Biochemist: The target is a HEAT repeat domain-containing protein from Chloroflexota.

Target sequence: MTNRRLVEYHIERLKNKNPEVRKKSIEELRLLNDPAALPALEQVFRTDPEEEVRVAAQAAGREIYFNNRSKP

Starting nanobody, numbered sequentially: QVQLVESGGGLVQAGGTLKLSCAASGSTSNIKVMAWYRQAPGKQRELVASIDPFDATKYADSVKGRFTISKDNAENTLYLRMNSLKPEDTAVYYCKASVWLSGGEYDYWGQGTQVTVSS

Structure prediction before any mutation:
């Protein structure tokens, strides 16, 4: 499984009904560090019903964002 | 391309309140960080407040507790509520958007709105 396909897999699991599955996939996305995950993590941060999931998405998303910034 | 238009500036007495707006248009889905800067006559432009894609905020020490940055993602509009205004807050206020594009991160600026605080 390519890294991008693994990123896509975990993005889809952010829709899982079990908050523990969503938190685990957020951690995997953090480790993969692919900015393609940012739109999904932003949505989870804003809309997820569980505070722990929202906090995890915020932390992972900020890490991915700052790791992948570049200046022109 | 992103276009930013500030509004809500004006003349206000010390102790007063203003709310600035910055309407973003164009390719707004790639906006990541939005910020307010200000420039007083004879001074360099300085950061007032910023908000990142995950709603973490940062404030200049001189405005903490008095100013609040916020964002309406549905309207693509950034706000700055300014309470307890002081003559030292007199400046042109600028909106900035940092946009993430394939070639890197690019900054876009509005034209500015004048805030004047009388004693």
């Amino acid at each position: 499984m390519t890294n991008r396909r693994l990123v896509e897999y975990h993005i889809e699991r952010l829709k899982n009904k079990n908050p523990e599955v969503r938190k685990k996939s957020i951690e995997e996305l953090r480790l993969l560090n692919d900015p393609a995950a940012l739109p999904a993590l932003e949505q989870v941060f804003r809309t997820d019903p569980e505070e722990e999931v929202r906090v995890a998405a915020q932390a992972a998303g900020r890490e991915i964002y700052f790791n992948n910034r570049s200046k022109p | 391309q992103v276009q930013l238009v500030e509004s809500g500036g004006g003349l206000v007495q010390a102790g007063g309140t203003l709310k600035l707006s910055c309407a973003a248009s164009g390719s707004t889905s790639n906006i990541k960080v939005m910020a307010w800067y200000r420039q007083a006559p004879g001074k360099q432009r300085e950061l007032v407040a910023s908000i990142d894609p995950f709603d973490a905020t940062k404030y200049a020490d001189s405005v903490k507790g008095r100013f609040t940055i916020s964002k309406d993602n549905a309207e693509n509009t950034l706000y700055l509520r300014m309470n307890s205004l002081k003559p030292e807050d007199t400046a042109v206020y600028y909106c900035k958007a940092s946009v993430w594009l394939s070639g890197g991160e690019y900054d876009y600026w509005g034209q500015g709105t004048q805030v004047t605080v009388s004693s």

Structural biologist: All structures and binding outcomes here are computed, not measured.

Biochemist: Quick sanity check on p.Lys32Ala in the nanobody's CDR1: predicted gain, loss, or wash?

Structural biologist: Loss. Lys32 forms a salt bridge with target Glu42 and rests against target Tyr65. Alanine has neither the charge nor the reach, and the mutant finds no reliable pose. The starting design remains the baseline.

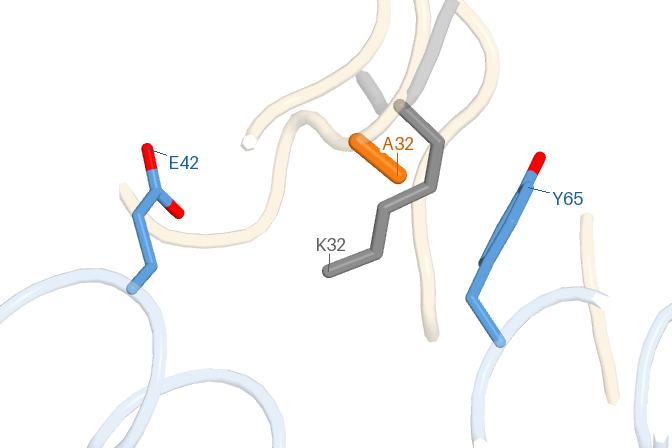
The p.Lys32Ala edit beside target Glu42 and Tyr65, with the old side chain gray, the new one orange and target residues blue. Here and below, any dashes link polar atoms that lie close in one sampled model; the text counts only contacts that most of the models share.

Biochemist: Is p.Asp55Arg with p.Glu105Asn predicted to harm binding?

Structural biologist: Yes, severely. Asp55 in CDR2 pairs with target Arg46, and Glu105 in CDR3 with target Arg69. Reversing one charge and removing the other probably spoils both salt bridges, though the mutant's placement is uncertain.

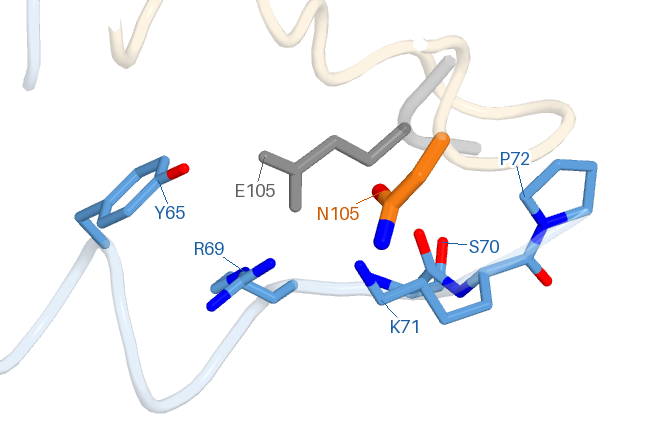
The p.Glu105Asn edit overlaid on the baseline pose, near target Tyr65 and Arg69.

Biochemist: Is modelled binding preserved with p.Phe54Trp and p.Trp100Tyr?

Structural biologist: No, it's reduced. Phe54 in CDR2 nestles among target Leu38, Leu41, Glu42, Phe45, Gln58, Gly61 and Arg62, while Trp100 in CDR3 covers target Pro35, Leu38, Tyr65 and Asn68. Both stay aromatic but change size, and without a dependable pose I can't blame either alone.

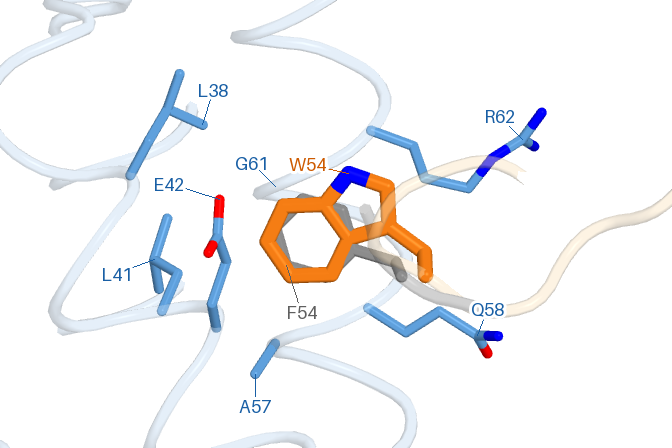
The p.Phe54Trp edit among target Leu38, Leu41, Gly61 and Arg62.

Biochemist: Does p.Pro53Lys with p.Asp55Gly gain or lose predicted affinity?

Structural biologist: It loses heavily, with no convincing pose. The backbone of Pro53 and the carboxylate of Asp55 both hold target Arg46. Removing the acid and adding a positive charge plausibly makes CDR2 unwelcoming to that arginine.

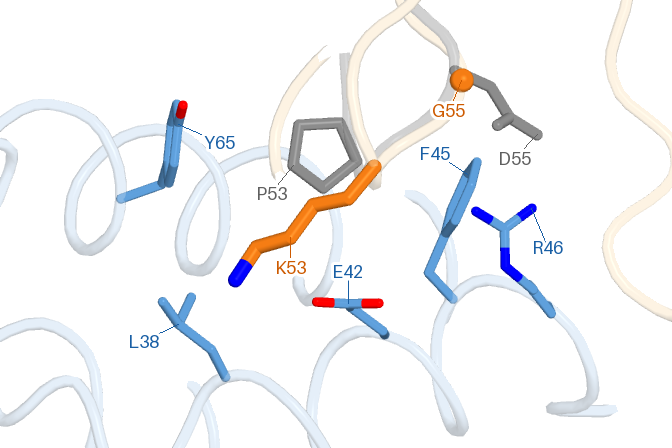
The p.Pro53Lys and p.Asp55Gly edits overlaid on the baseline pose, near target Phe45 and Arg46.

Biochemist: And p.Asp52Thr with p.Gly103Ser: gain, loss, or wash?

Structural biologist: A predicted wash, so the baseline stands. In CDR2, Asp52's salt bridge to target Arg62 gives way to threonine leaning on target Tyr65, and Ser103 in CDR3 makes no stable contact. Some neighboring contacts disappear, but the nanobody's Phe54 and Asp55 gain backbone hydrogen bonds to Arg62, which may compensate.

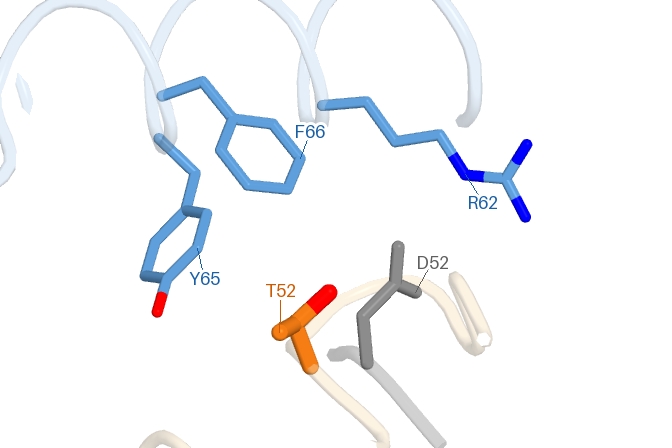
The p.Asp52Thr edit near target Arg62, Tyr65 and Phe66.

Biochemist: Is p.Phe54Leu with p.Gly104Leu deleterious?

Structural biologist: Yes, strongly, in the prediction, and the mutant doesn't dock convincingly. Leucine is hydrophobic but may fill the Phe54 pocket less well than a flat ring. Gly104 only grazes target Ser70, though losing a glycine could also strain CDR3.

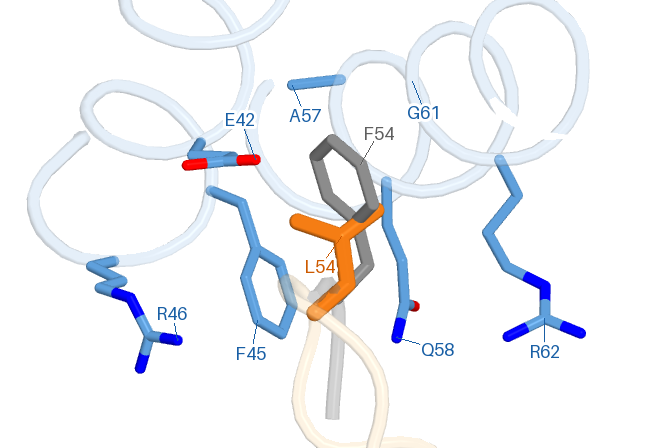
The p.Phe54Leu edit near target Phe45, Gln58 and Arg62.

Biochemist: Does binding survive p.Pro53Ser with p.Ala56Gly?

Structural biologist: It's predicted to improve greatly, and this becomes the baseline. Ser53 keeps the backbone hydrogen bond to target Arg46, while Gly56 only brushes target Arg62, where alanine packed. The nanobody's Trp100 even loses target Leu38, so contacts don't explain the gain. Perhaps the two edits let CDR2 settle more comfortably.

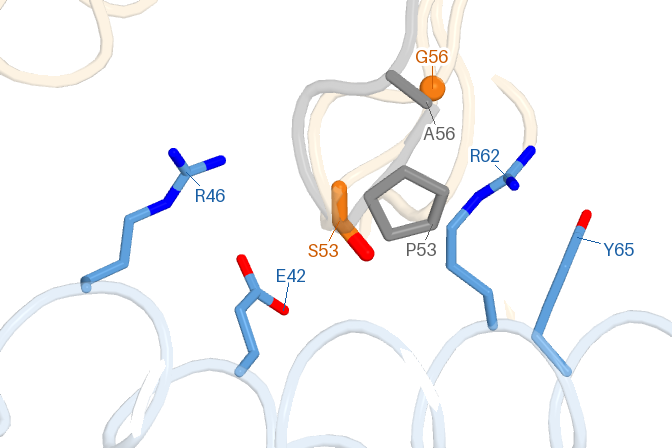
The p.Pro53Ser and p.Ala56Gly edits near target Arg46 and Arg62.

Biochemist: Which way does affinity move with p.Asp52Ala and p.Trp100Tyr?

Structural biologist: Down, as modelled. The pose shifts: Ala52 trades the salt bridge with target Arg62 for a backbone hydrogen bond to target Arg46, and Tyr100 merely skims target Tyr65 and Arg69. The nanobody's Asn30 gains hydrogen bonds, but its Lys32 loses the bridge to target Glu42.

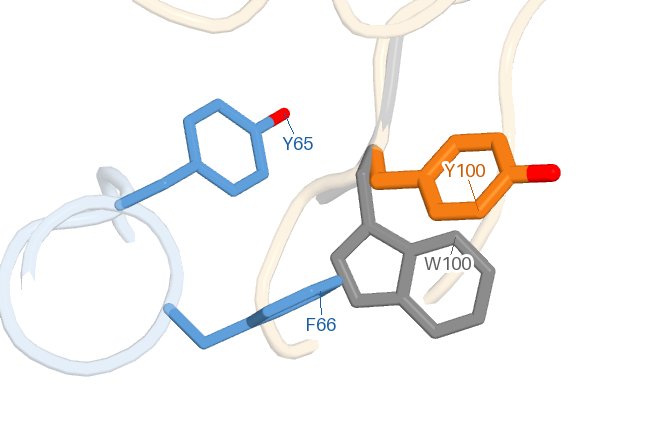
The p.Trp100Tyr edit near target Tyr65 and Phe66, with the old binder overlaid on the new pose.

Biochemist: Quick check on p.Trp100Phe alone: gain, loss, or wash?

Structural biologist: A computed wash, so tryptophan stays. Phenylalanine keeps the contacts with target Pro35, Tyr65, Asn68 and Arg69 and adds Leu38. A smaller nonpolar ring apparently suffices here.

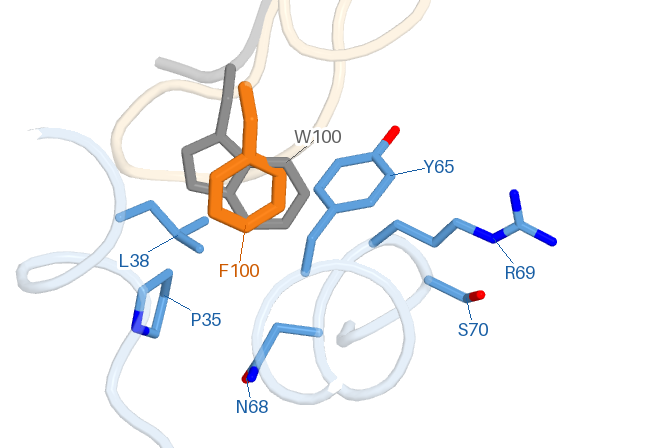
The p.Trp100Phe edit among target Pro35, Leu38, Tyr65 and Arg69.

Biochemist: Does p.Phe54Leu with p.Glu105Met hurt binding?

Structural biologist: Yes, the predicted loss is large, and no trustworthy pose emerges. The pocket again loses its ring, and methionine cannot reproduce Glu105's salt bridge to target Arg69 or its hydrogen bond to target Tyr65. Either could be responsible.

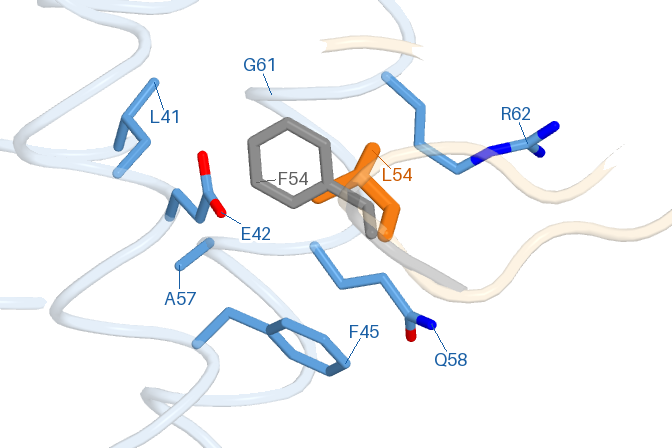
The p.Phe54Leu edit overlaid on the baseline pose, near target Leu41, Phe45 and Arg62.

Biochemist: Is binding preserved with p.Lys32Ala on the current baseline?

Structural biologist: No, it's predicted to weaken. Ala32 still touches target Tyr65, but the salt bridge to target Glu42 goes, as does the one between the nanobody's Glu105 and target Arg69. Two losses from this single edit suggest the lysine's charge matters.

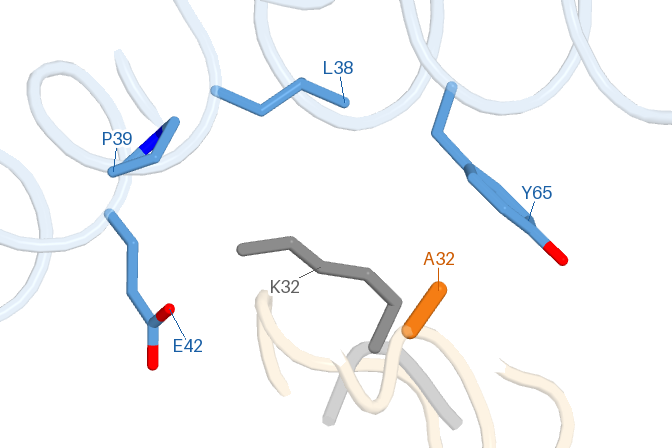
The p.Lys32Ala edit near target Glu42 and Tyr65.

Biochemist: Does p.Asp52Glu with p.Phe54Arg gain or lose affinity?

Structural biologist: It loses a great deal of predicted affinity and has no credible pose. Glutamate keeps the charge that pairs with target Arg62, but on a longer arm. Arginine brings a positive charge into a largely hydrophobic pocket beside that same residue, which seems the likelier problem.

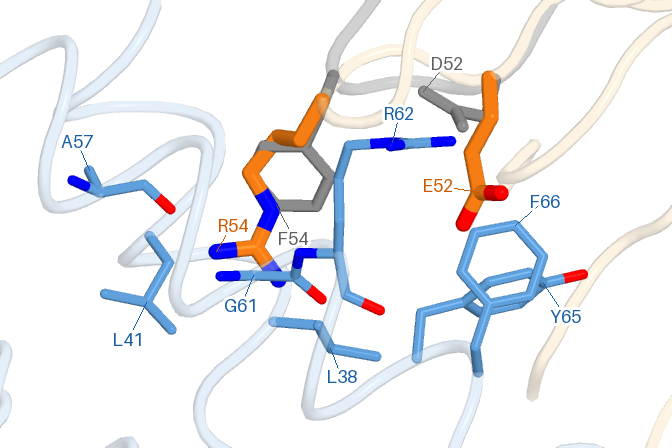
The p.Phe54Arg and p.Asp52Glu edits overlaid on the baseline pose, near target Leu38, Leu41 and Arg62.

Biochemist: What about p.Val33Phe with p.Phe54Asn?

Structural biologist: A steep predicted loss, with docking unresolved. Val33 in CDR1 sits against target Tyr65, where a ring may be too bulky, and small, polar asparagine probably leaves the Phe54 pocket underfilled.

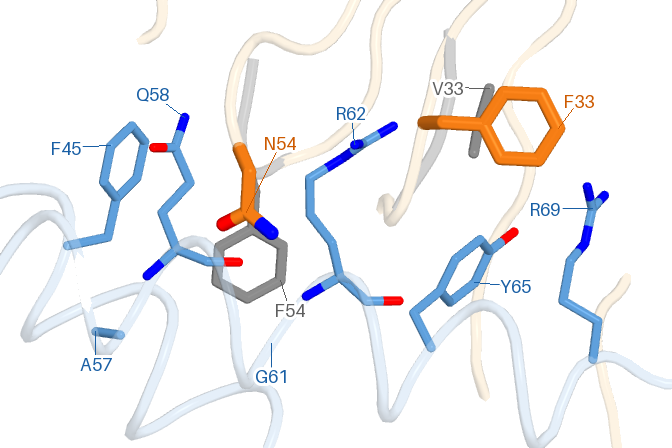
The p.Phe54Asn and p.Val33Phe edits overlaid on the baseline pose, near target Phe45, Arg62 and Tyr65.

Biochemist: Is p.Ser53Gly deleterious?

Structural biologist: Yes, very much so in the model. The backbone hydrogen bond to target Arg46 survives, yet the nanobody's Lys32 loses target Glu42, and its Trp100 loses target Tyr65 and Arg69. Glycine may leave CDR2 too floppy to position the other loops against the target.

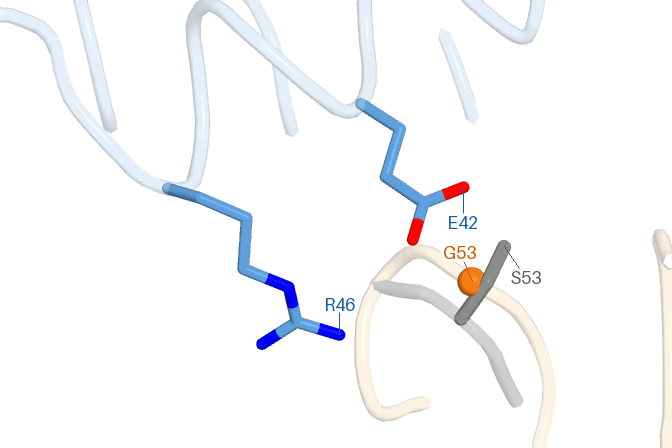
The p.Ser53Gly edit near target Glu42 and Arg46.

Biochemist: Is binding preserved with p.Val33Leu and p.Glu105Asp?

Structural biologist: Preserved and improved, by prediction, making this the baseline. Leu33 lies against target Tyr65 as valine did, and Asp105 keeps the hydrogen bond to Tyr65 and the salt bridge to target Arg69. The unchanged partners don't explain it, though a larger aliphatic group or a shorter acid might fit more snugly.

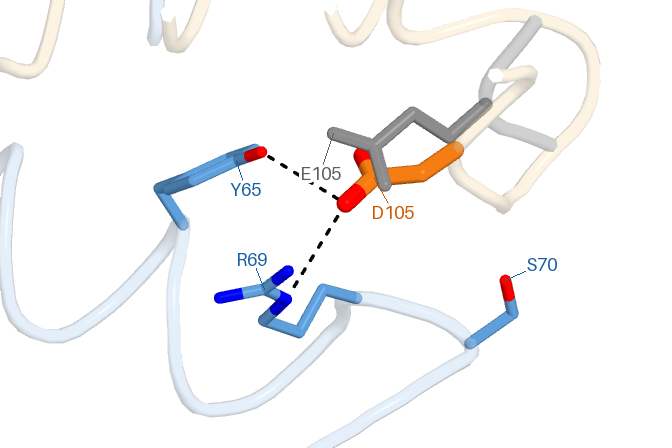
The p.Glu105Asp edit near target Tyr65, Arg69 and Ser70.

Biochemist: Does p.Gly104Lys gain or lose affinity?

Structural biologist: Neither; predicted affinity is conserved, and glycine stays. Lysine reaches target Pro72, and the nanobody's Asp105 gains a backbone hydrogen bond to target Ser70. However, the nanobody's Lys96 now lies near target Lys71, and repulsion may offset those additions.

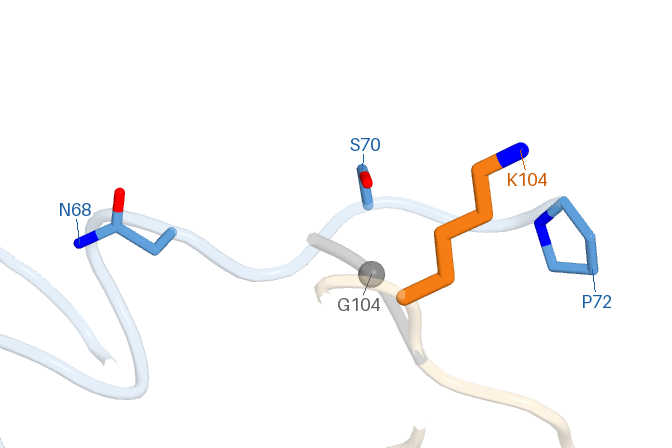
The p.Gly104Lys edit near target Asn68, Ser70 and Pro72.

Biochemist: Sanity check on p.Leu33Phe with p.Phe54Trp: gain, loss, or wash?

Structural biologist: A large computed loss. Trp54 touches the same pocket residues as phenylalanine, while Phe33 leaves target Tyr65 for target Phe66. Either larger ring might be crowding the interface, so keeping contacts need not mean fitting well.

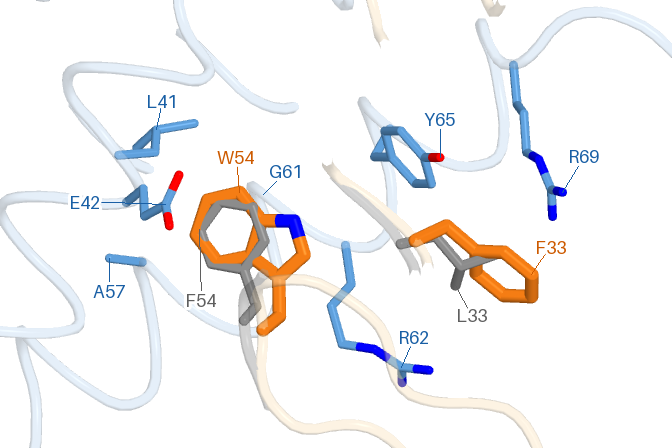
The p.Phe54Trp and p.Leu33Phe edits near target Leu41, Arg62 and Tyr65.

Biochemist: Is p.Trp100Phe deleterious on the current baseline?

Structural biologist: No, it's predicted to be advantageous, and it joins the baseline. Tryptophan here reaches only target Pro35 and Tyr65, whereas phenylalanine also covers Leu38, Asn68 and Arg69. The nanobody's Asp105 adds a backbone hydrogen bond to Arg69. This edit was neutral before, so its value seems to depend on the changes at 33 and 105.

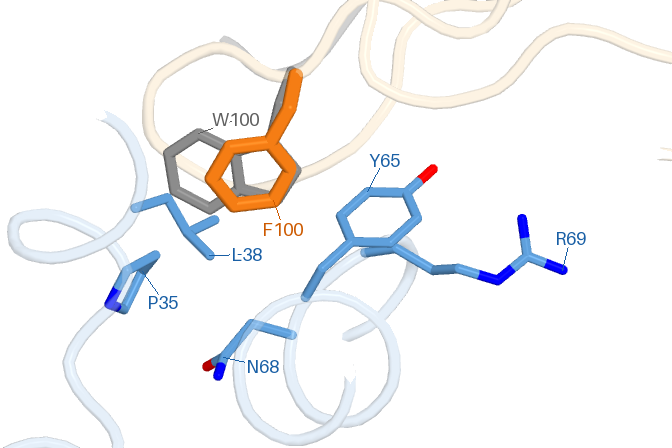
The p.Trp100Phe edit among target Pro35, Leu38, Tyr65, Asn68 and Arg69.

Biochemist: Is binding preserved with p.Leu33Ala and p.Asp105Glu?

Structural biologist: No, it drops sharply in the prediction. Ala33 still meets target Tyr65, but with less surface. Glu105 keeps its hydrogen bond to Tyr65 and gains one to target Ser70, but loses the salt bridge and backbone hydrogen bond to target Arg69. Glutamate made that bridge in earlier designs, so its length alone may not be the cause.

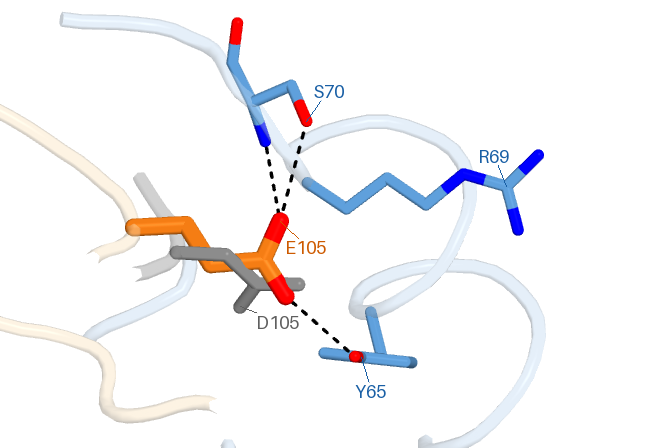
The p.Asp105Glu edit near target Tyr65, Arg69 and Ser70.

Biochemist: Which design comes out best overall?

Structural biologist: The one carrying p.Val33Leu, p.Pro53Ser, p.Ala56Gly, p.Trp100Phe and p.Glu105Asp. It is predicted to bind far better than the start, with a confidently modelled interface.

Final sequence: QVQLVESGGGLVQAGGTLKLSCAASGSTSNIKLMAWYRQAPGKQRELVASIDSFDGTKYADSVKGRFTISKDNAENTLYLRMNSLKPEDTAVYYCKASVFLSGGDYDYWGQGTQVTVSS

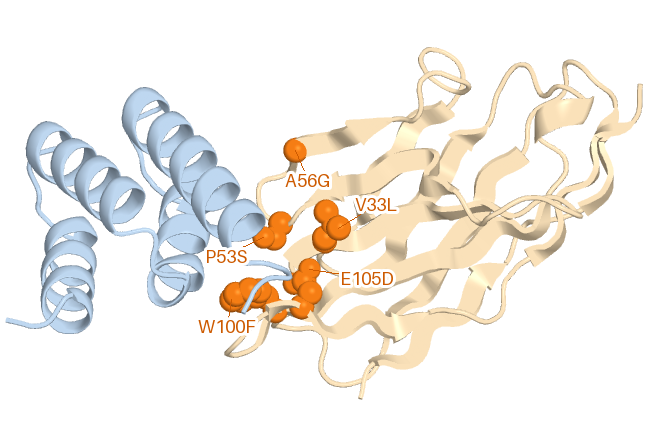
The whole final complex, with the target pale blue, the nanobody pale orange and side chains that differ from the start as orange spheres.

Biochemist: So what does this target want from a binder?

Structural biologist: The predictions favor Phe54 in the pocket lined by target Leu38, Leu41, Phe45 and Gly61. Every mutant replacing it fares worse, although each carries a second edit. Around target Tyr65, they favor a medium-sized aliphatic residue at 33, such as leucine, and phenylalanine at 100.

They also favor matched charges: the nanobody's Lys32 against target Glu42, Asp55 against target Arg46 and Asp105 against target Arg69. Its Asp52 pairs with target Arg62, though a mutant with threonine there holds level. In CDR2, Ser53 together with Gly56 is preferred.

They argue against glycine at 53 and alanine at 32. Less directly, from paired edits, they also discourage a ring or alanine at 33, tyrosine at 100, and removing the acid at 55 or 105.